# Reading the interface of an acetyltransferase minibinder

Our starting design is a 65-residue minibinder whose two helices lie against a helix and loop near the beginning of its target, an acetyltransferase sequence from Pseudomonadota.

Target: MRLGFLGRGVQALRRLFFKSISTIQVQGAPRLMQPLHSVGLGTIRIAKGVTVGYYPSPFFFSSHAYLEARHASASISIGEGTSLNNGFVAIAEHARIVVGSHCLIGTNVEIYDSDFHGLAVADRQTSLPEWAKPVVVGDHVFIGSNVKIMKGVTIGDGAVIANGAVVVKDVAPATVVGGNPARLIKELT

Starting design: SDEVAQLSEEEIKIWEGIMKALLKLSDYLKKKYKGTPQEPDLNKEVEEVLEFVKEFYRYVDRVRQ

Folding the sequences together gives this model.
């Protein structure tokens, strides 16, 4: 199914609008099929050959990629040739979020380096820098739709994260994990 | 291409307004990116938008004669 002329016009307008209200000029030139909203005080690097958005796919017109490097210390990087489907979210509050090269990332995937709030009731309105933990997604990782990747997680090269998983612990290379919380389903080699 | 039903004159006027908004946003972004390392990539993106706008007005010319 091809994107028609009027759909191209709507997306062109949305892409430029979100770029005009972005506060970070992304380092790199991803292919934007969908709008990219980039905000914060930190840095965002997107390597060659990265594609943002996909058509036909759910949420193409109803969502956009959201990348926030909130504080000056925060950074987000996306490696060469990675494909991000619609609705991708990454929020780095204080630490780094790294997505490797040649990854396939489904719709509505979310990656966070922080809980953004302390967990105790007394701490609920505070988010200390030392509570943020980096997230590292390796190369050739396949992430299903609606996956959440939580602070401090490392996902090894060639891993597969099943649709809907909530990843709260490291994932070994070349394994398949799923569920909430995500657990090992199988080894690929 | 003719994948969309032929637009009415009223619809054409609405889309002409959208094309004007695209051009204004393009001009704004060219200014915002001027002198930055990202300027060449921004200019390439703007060129694609300008070609899309030209495509629209070629369509309008065919419809209105």
């Amino acid at each position: 199914m091809r994107l028609g002329f009027l759909g191209r016009g709507v997306q062109a307008l949305r892409r430029l609008f979100f770029k005009s209200i972005s506060t970070i000029q992304v380092q790199g030139a991803p292919r934007l099929m969908q709008p990219l909203h980039s905000v914060g005080l930190g840095t965002i690097r997107i390597a060659k050959g990265v594609t943002v958005g996909y058509y036909p796919s759910p949420f193409f017109f109803s969502s956009h990629a959201y990348l926030e490097a909130r504080h000056a210390s925060a950074s987000i990087s996306i490696g060469e040739g990675t494909s991000l489907n619609n609705g991708f979210v990454a929020i780095a509050e204080h630490a780094r979020i790294v997505v490797g090269s040649h990854c396939l990332i489904g719709t509505n995937v979310e990656i966070y380096d922080s809980d953004f709030h302390g967990l105790a009731v007394a701490d609920r309105q505070t988010s200390l820098p030392e509570w943020a933990k980096p997230v590292v997604v390796g190369d050739h990782v396949f992430i299903g739709s609606n996956v959440k990747i939580m602070k401090g997680v490392t996902i090894g090269d060639g891993a597969v994260i099943a649709n809907g998983a909530v990843v709260v612990k490291d994932v070994a290379p070349a394994t398949v994990v799923g569920g909430n919380p995500a657990r090992l389903i199988k080894e690929l080699t | 291409s003719d994948e969309v039903a032929q637009l009415s004159e009223e619809e054409i006027k609405i889309w002409e307004g959208i094309m004007k908004a695209l051009l204004k946003l393009s001009d704004y972004l060219k200014k915002k990116y001027k002198g930055t390392p990202q300027e060449p990539d921004l200019n390439k993106e703007v060129e694609e938008v300008l070609e899309f706008v030209k495509e629209f007005y070629r369509y309008v010319d065919r419809v209105r004669q």

The binder's Trp15, Leu22, Leu25, Leu29, Val49 and Phe52 cover a largely hydrophobic target stretch from Phe5 to Ser20, while Glu45 and Glu55 pair with target Lys19 and Arg8.

All structures and binding outcomes here are computer predictions, not measurements. Each replacement is made in the best binder so far, the parent sequence.

## Met18, His28 and Phe33

Problem: What would you expect methionine in place of Ile18, histidine in place of Tyr28 and phenylalanine in place of Tyr33 to do to binding?

Solution: Weaken it, by prediction. Ile18 only grazes target Leu13, but Tyr28 rests on target Ser20, and Tyr33 on target Lys19 and Gln25. Tyrosines may suit these polar neighbours, though we cannot blame any one replacement.

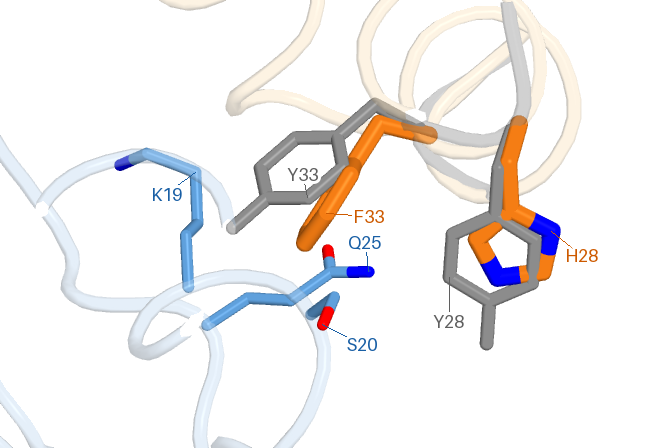
Phenylalanine in place of Tyr33 and histidine in place of Tyr28, overlaid on the parent's pose, with old side chains gray, new ones orange and target Lys19, Ser20 and Gln25 blue. Throughout, dashed lines are the polar contacts of just the one model drawn; the text follows the consensus of the predictions, so the two can differ.

## Glu52

Problem: If we introduce glutamate in place of Phe52, should the binder improve?

Solution: No, expect a decline. The ring lies against target Phe5, Arg8 and Gly9. Glutamate could in principle pair with the arginine, but no reliable arrangement emerges, perhaps because this patch needs nonpolar cover.

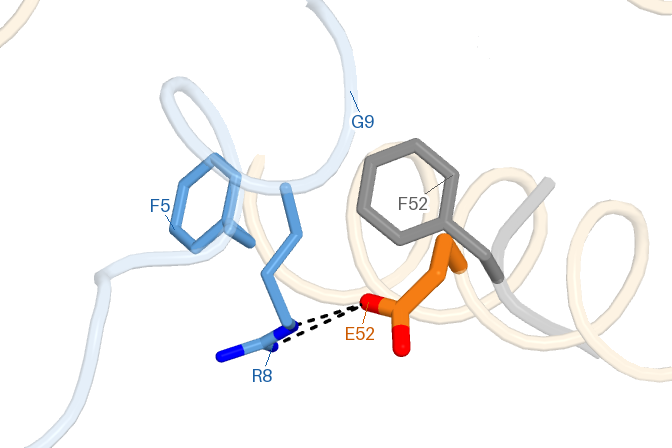
Glutamate in place of Phe52, beside target Phe5, Arg8 and Gly9.

## Trp55 and Arg56

Problem: With tryptophan in place of Glu55 and arginine in place of Phe56, is binding better or worse?

Solution: Worse, as modelled. Both original residues touch target Phe5, and Glu55 forms a salt bridge with target Arg8. Removing an acid and adding a positive charge near that arginine may be unfavorable.

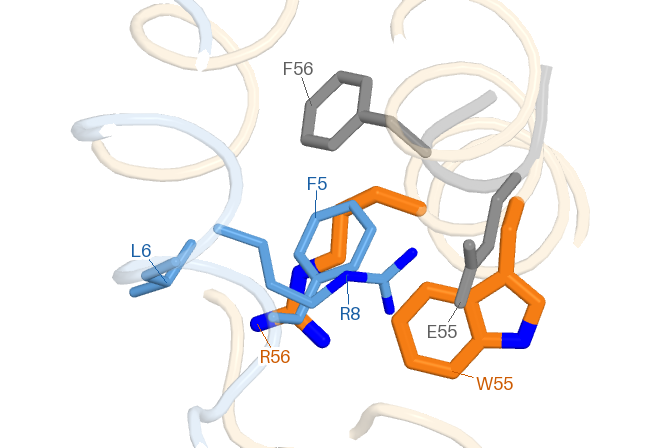
Tryptophan in place of Glu55 and arginine in place of Phe56, overlaid on the parent's pose by target Phe5, Leu6 and Arg8.

## Pro3 and Met38

Problem: Do proline in place of Glu3 and methionine in place of Gln38 tend to improve or spoil binding?

Solution: They are predicted to spoil it. Glu3 merely brushes target Arg2, while Gln38 meets target Gln25. Proline restricts the backbone and methionine lacks glutamine's polar amide; either could matter.

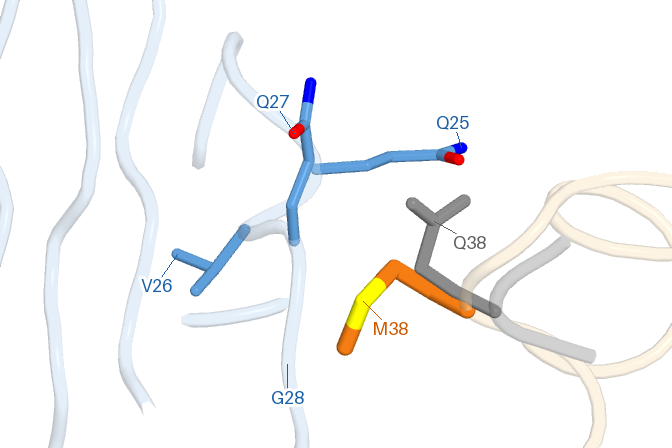
Methionine in place of Gln38, overlaid on the parent's pose by target Gln25 through Gly28.

## Val3 and Ile55

Problem: Do valine in place of Glu3 and isoleucine in place of Glu55 leave binding intact?

Solution: No, computed binding suffers. Isoleucine cannot keep the salt bridge to target Arg8, and valine removes an acid near target Arg2. Poorer charge matching is a plausible cause.

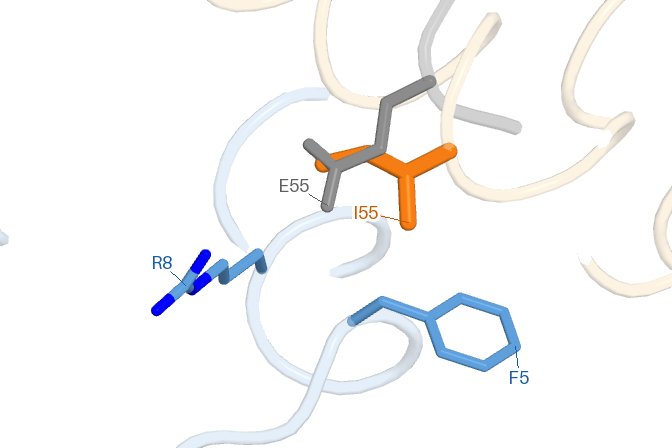
Isoleucine in place of Glu55, near target Phe5 and Arg8.

## Thr45

Problem: What, if anything, should threonine in place of Glu45 do to binding?

Solution: We expect it to weaken. Threonine is short and neutral, so the likely cost is Glu45's salt bridge with target Lys19. The starting design remains the parent sequence.

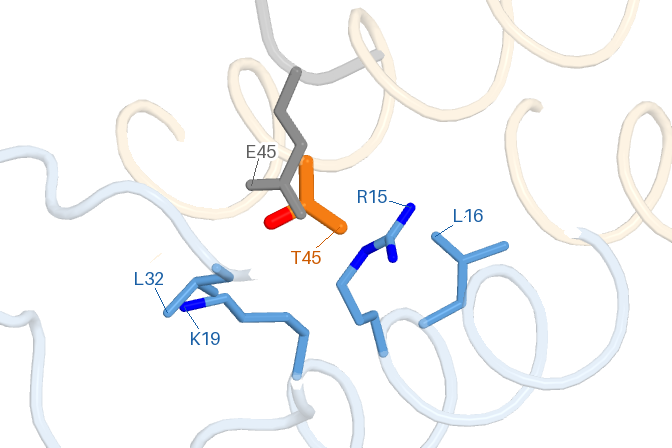
Threonine in place of Glu45, among target Arg15, Leu16, Lys19 and Leu32.

## Arg32 and Asn41

Problem: Should we expect improvement from arginine in place of Lys32 and asparagine in place of Asp41?

Solution: Yes, improvement is predicted, and both carry forward. Lys32 hydrogen-bonds to the target backbone at Ser22; arginine's branched tip also reaches it at Ser20. Asn41 keeps the contact with target Ala29 and adds a hydrogen bond to the backbone of target Gly28. Elsewhere, binder Val4 now meets target Phe5. The extra backbone bonds probably help, though we cannot divide the credit.

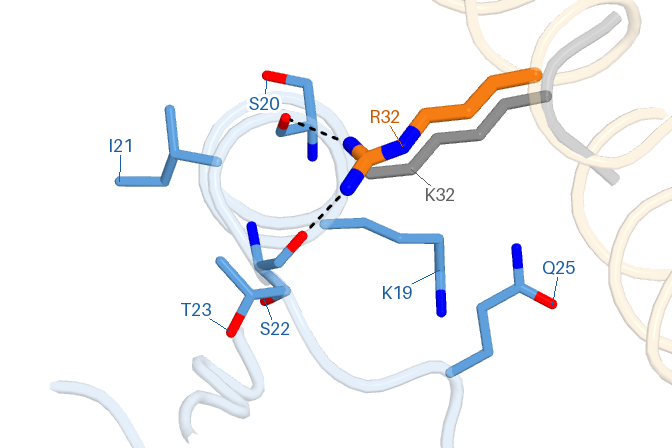
Arginine in place of Lys32, along target Lys19 through Thr23 and Gln25.

## Leu52

Problem: Does leucine in place of Phe52 leave binding better or worse than in the parent sequence?

Solution: Far worse, by prediction. Leucine is hydrophobic but smaller, and may cover target Phe5, Arg8 and Gly9 less well in this background. Its own contacts are too uncertain to read.

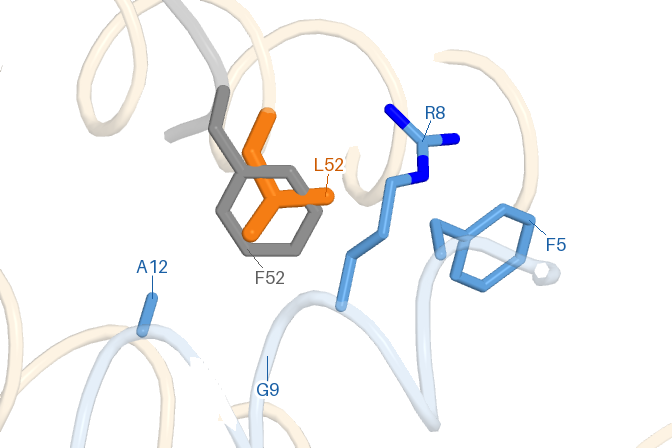
Leucine in place of Phe52, with target Phe5, Arg8, Gly9 and Ala12.

## Ser36, Leu52 and Arg59

Problem: Do serine in place of Thr36, leucine in place of Phe52 and arginine in place of Tyr59 improve or spoil binding?

Solution: They greatly improve modelled binding, and all three enter the parent sequence. Ser36 keeps threonine's hydrogen bond to target Gln25 without its packing, and Leu52 retains the ring's partners. Unlike Tyr59, Arg59 settles against target Phe5, despite the like charge of target Arg8 nearby. Binder Glu3 now touches target Leu6 and hydrogen-bonds to the target backbone at Phe5 and Leu6, while Glu55 loses its salt bridge.

Since leucine alone fares badly, its effect appears to depend on its companions. The new contacts around target Phe5 may outweigh the losses.

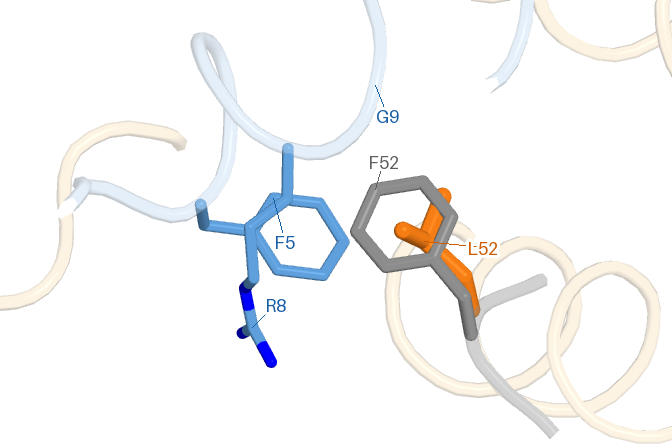
Leucine in place of Phe52, against target Phe5, Arg8 and Gly9.

## Lys62

Problem: Does lysine in place of Arg62 leave binding intact?

Solution: Yes, predicted binding is essentially untouched. The charge is conserved, and neither residue steadily contacts the target. Arg62 stays.

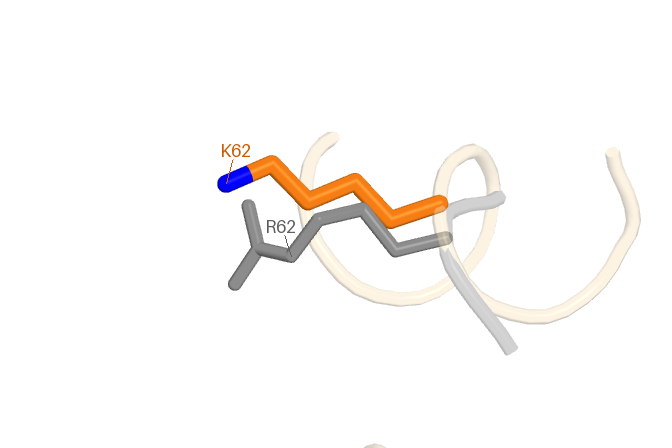
Lysine in place of Arg62, with no target residue close enough to draw.

## Glu27

Problem: What would you expect from glutamate in place of Asp27?

Solution: Stronger computed binding, so it carries forward. Neither acid has a lasting target contact, and binder Leu22 loses touch with target Leu16. The contacts do not explain this gain.

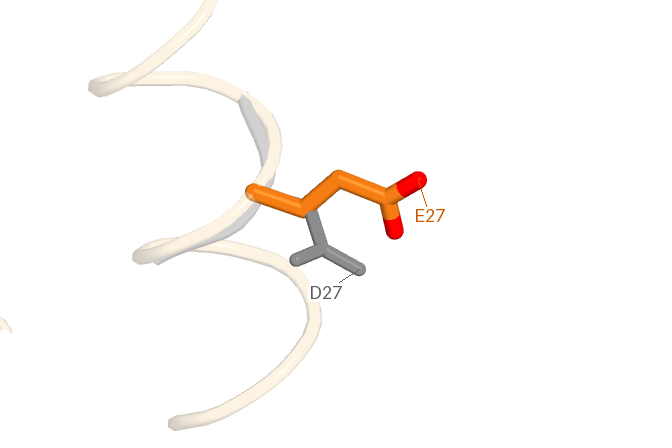
Glutamate in place of Asp27, with no target residue nearby.

## Trp33 and Asn52

Problem: If we put tryptophan in place of Tyr33 and asparagine in place of Leu52, should the binder improve?

Solution: No, expect a steep decline. Tryptophan may crowd target Lys19 and Gln25, and asparagine puts a polar amide where leucine covers target Phe5, Arg8 and Gly9. Either or both could be responsible.

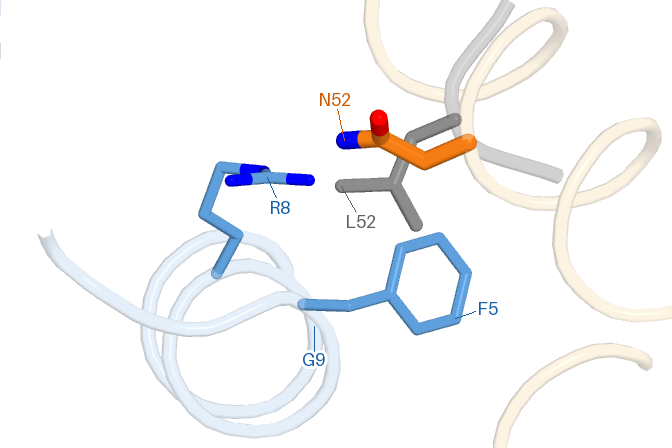
Asparagine in place of Leu52, beside target Phe5, Arg8 and Gly9.

## Trp29

Problem: Is binding better or worse with tryptophan in place of Leu29?

Solution: Much worse, as predicted. Leucine nestles against target Leu16, Lys19 and Ser20. This design cannot be placed reliably, but the double ring is plausibly too bulky there.

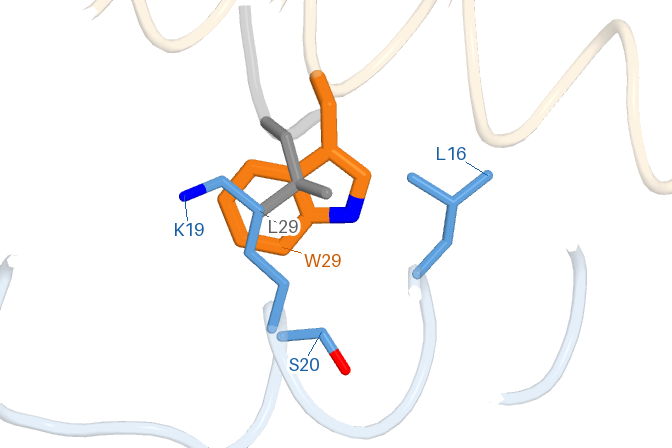
Tryptophan in place of Leu29, near target Leu16, Lys19 and Ser20.

## Ser25 and Met38

Problem: Do serine in place of Leu25 and methionine in place of Gln38 tend to help or spoil binding?

Solution: They spoil modelled binding badly. Serine offers little of leucine's hydrophobic surface to target Leu16. Gln38 by now touches target Val26 and hydrogen-bonds to the backbone of target Gly28, a role ill suited to methionine. Both designs containing Met38 decline, but neither isolates it.

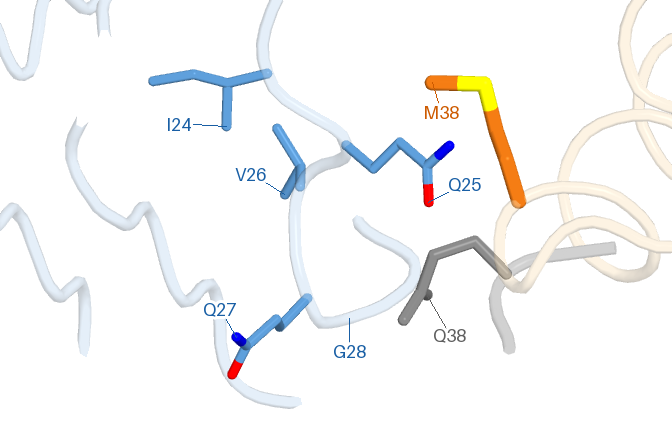
Methionine in place of Gln38, along target Ile24 through Gly28.

## Ile24

Problem: Does isoleucine in place of the binder's Lys24 leave binding intact?

Solution: Yes, and predicted binding improves, so we keep it. Neither side chain engages the target consistently, so the contacts offer no explanation.

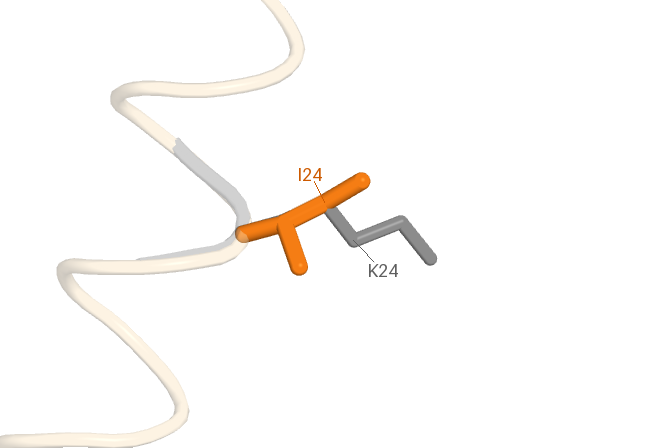
Isoleucine in place of Lys24, with no target residue within drawing range.

## Arg28, Asp29 and Gln41

Problem: What should arginine in place of Tyr28, aspartate in place of Leu29 and glutamine in place of Asn41 do to binding?

Solution: We expect it to weaken sharply. Aspartate brings charge against target Leu16, arginine removes the ring resting on target Ser20, and the longer glutamine may misalign the bond to target Gly28. Burying an acid is a reasonable suspect, although the effects are inseparable.

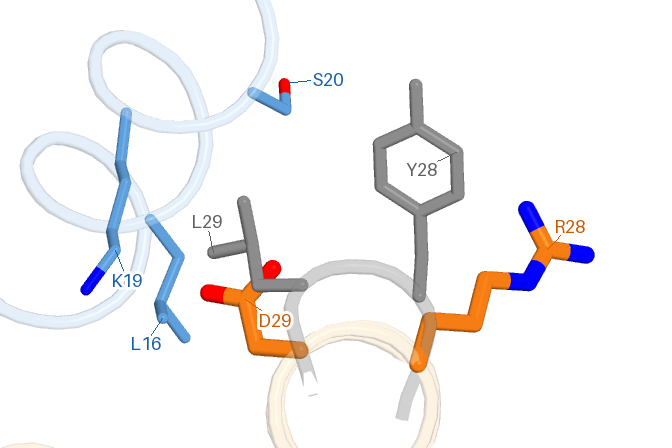
Aspartate in place of Leu29 and arginine in place of Tyr28, by target Leu16, Lys19 and Ser20.

## What this target wants

The best design carries Ile24, Glu27, Arg32, Ser36, Asn41, Leu52 and Arg59. It has a confidently modelled interface and is predicted to bind far better than the start.

Final design: SDEVAQLSEEEIKIWEGIMKALLILSEYLKKRYKGSPQEPNLNKEVEEVLELVKEFYRRVDRVRQ

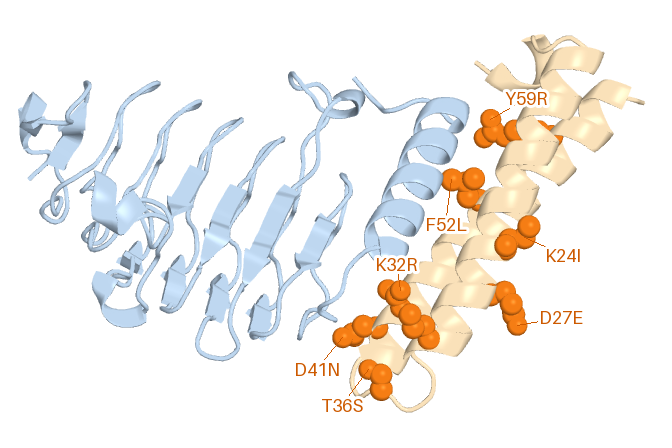
The final complex, with the target pale blue, the binder pale orange and side chains that differ from the start as orange spheres.

The predictions favor a hydrophobic face along the target helix: binder Trp15 over target Leu6, Gly9 and Val10, and binder Leu22, Leu25, Leu29 and Val49 around target Leu16, which all four touch in the final model. Binder Val4, Leu52, Glu55, Phe56 and Arg59 surround target Phe5. Position 52 fares best when nonpolar, with leucine favored only alongside Ser36 and Arg59.

Around that face, they favor polar partners. Binder Glu45 pairs with target Lys19, Ser36 hydrogen-bonds to target Gln25, and Glu3, Arg32, Gln38 and Asn41 hydrogen-bond to the target's backbone.

They disfavor tryptophan at binder position 29, threonine at 45 and glutamate at 52. Less certainly, since these replacements come in groups, they also discourage polar residues at 25 and 29, methionine at 38 and hydrophobic residues at 55.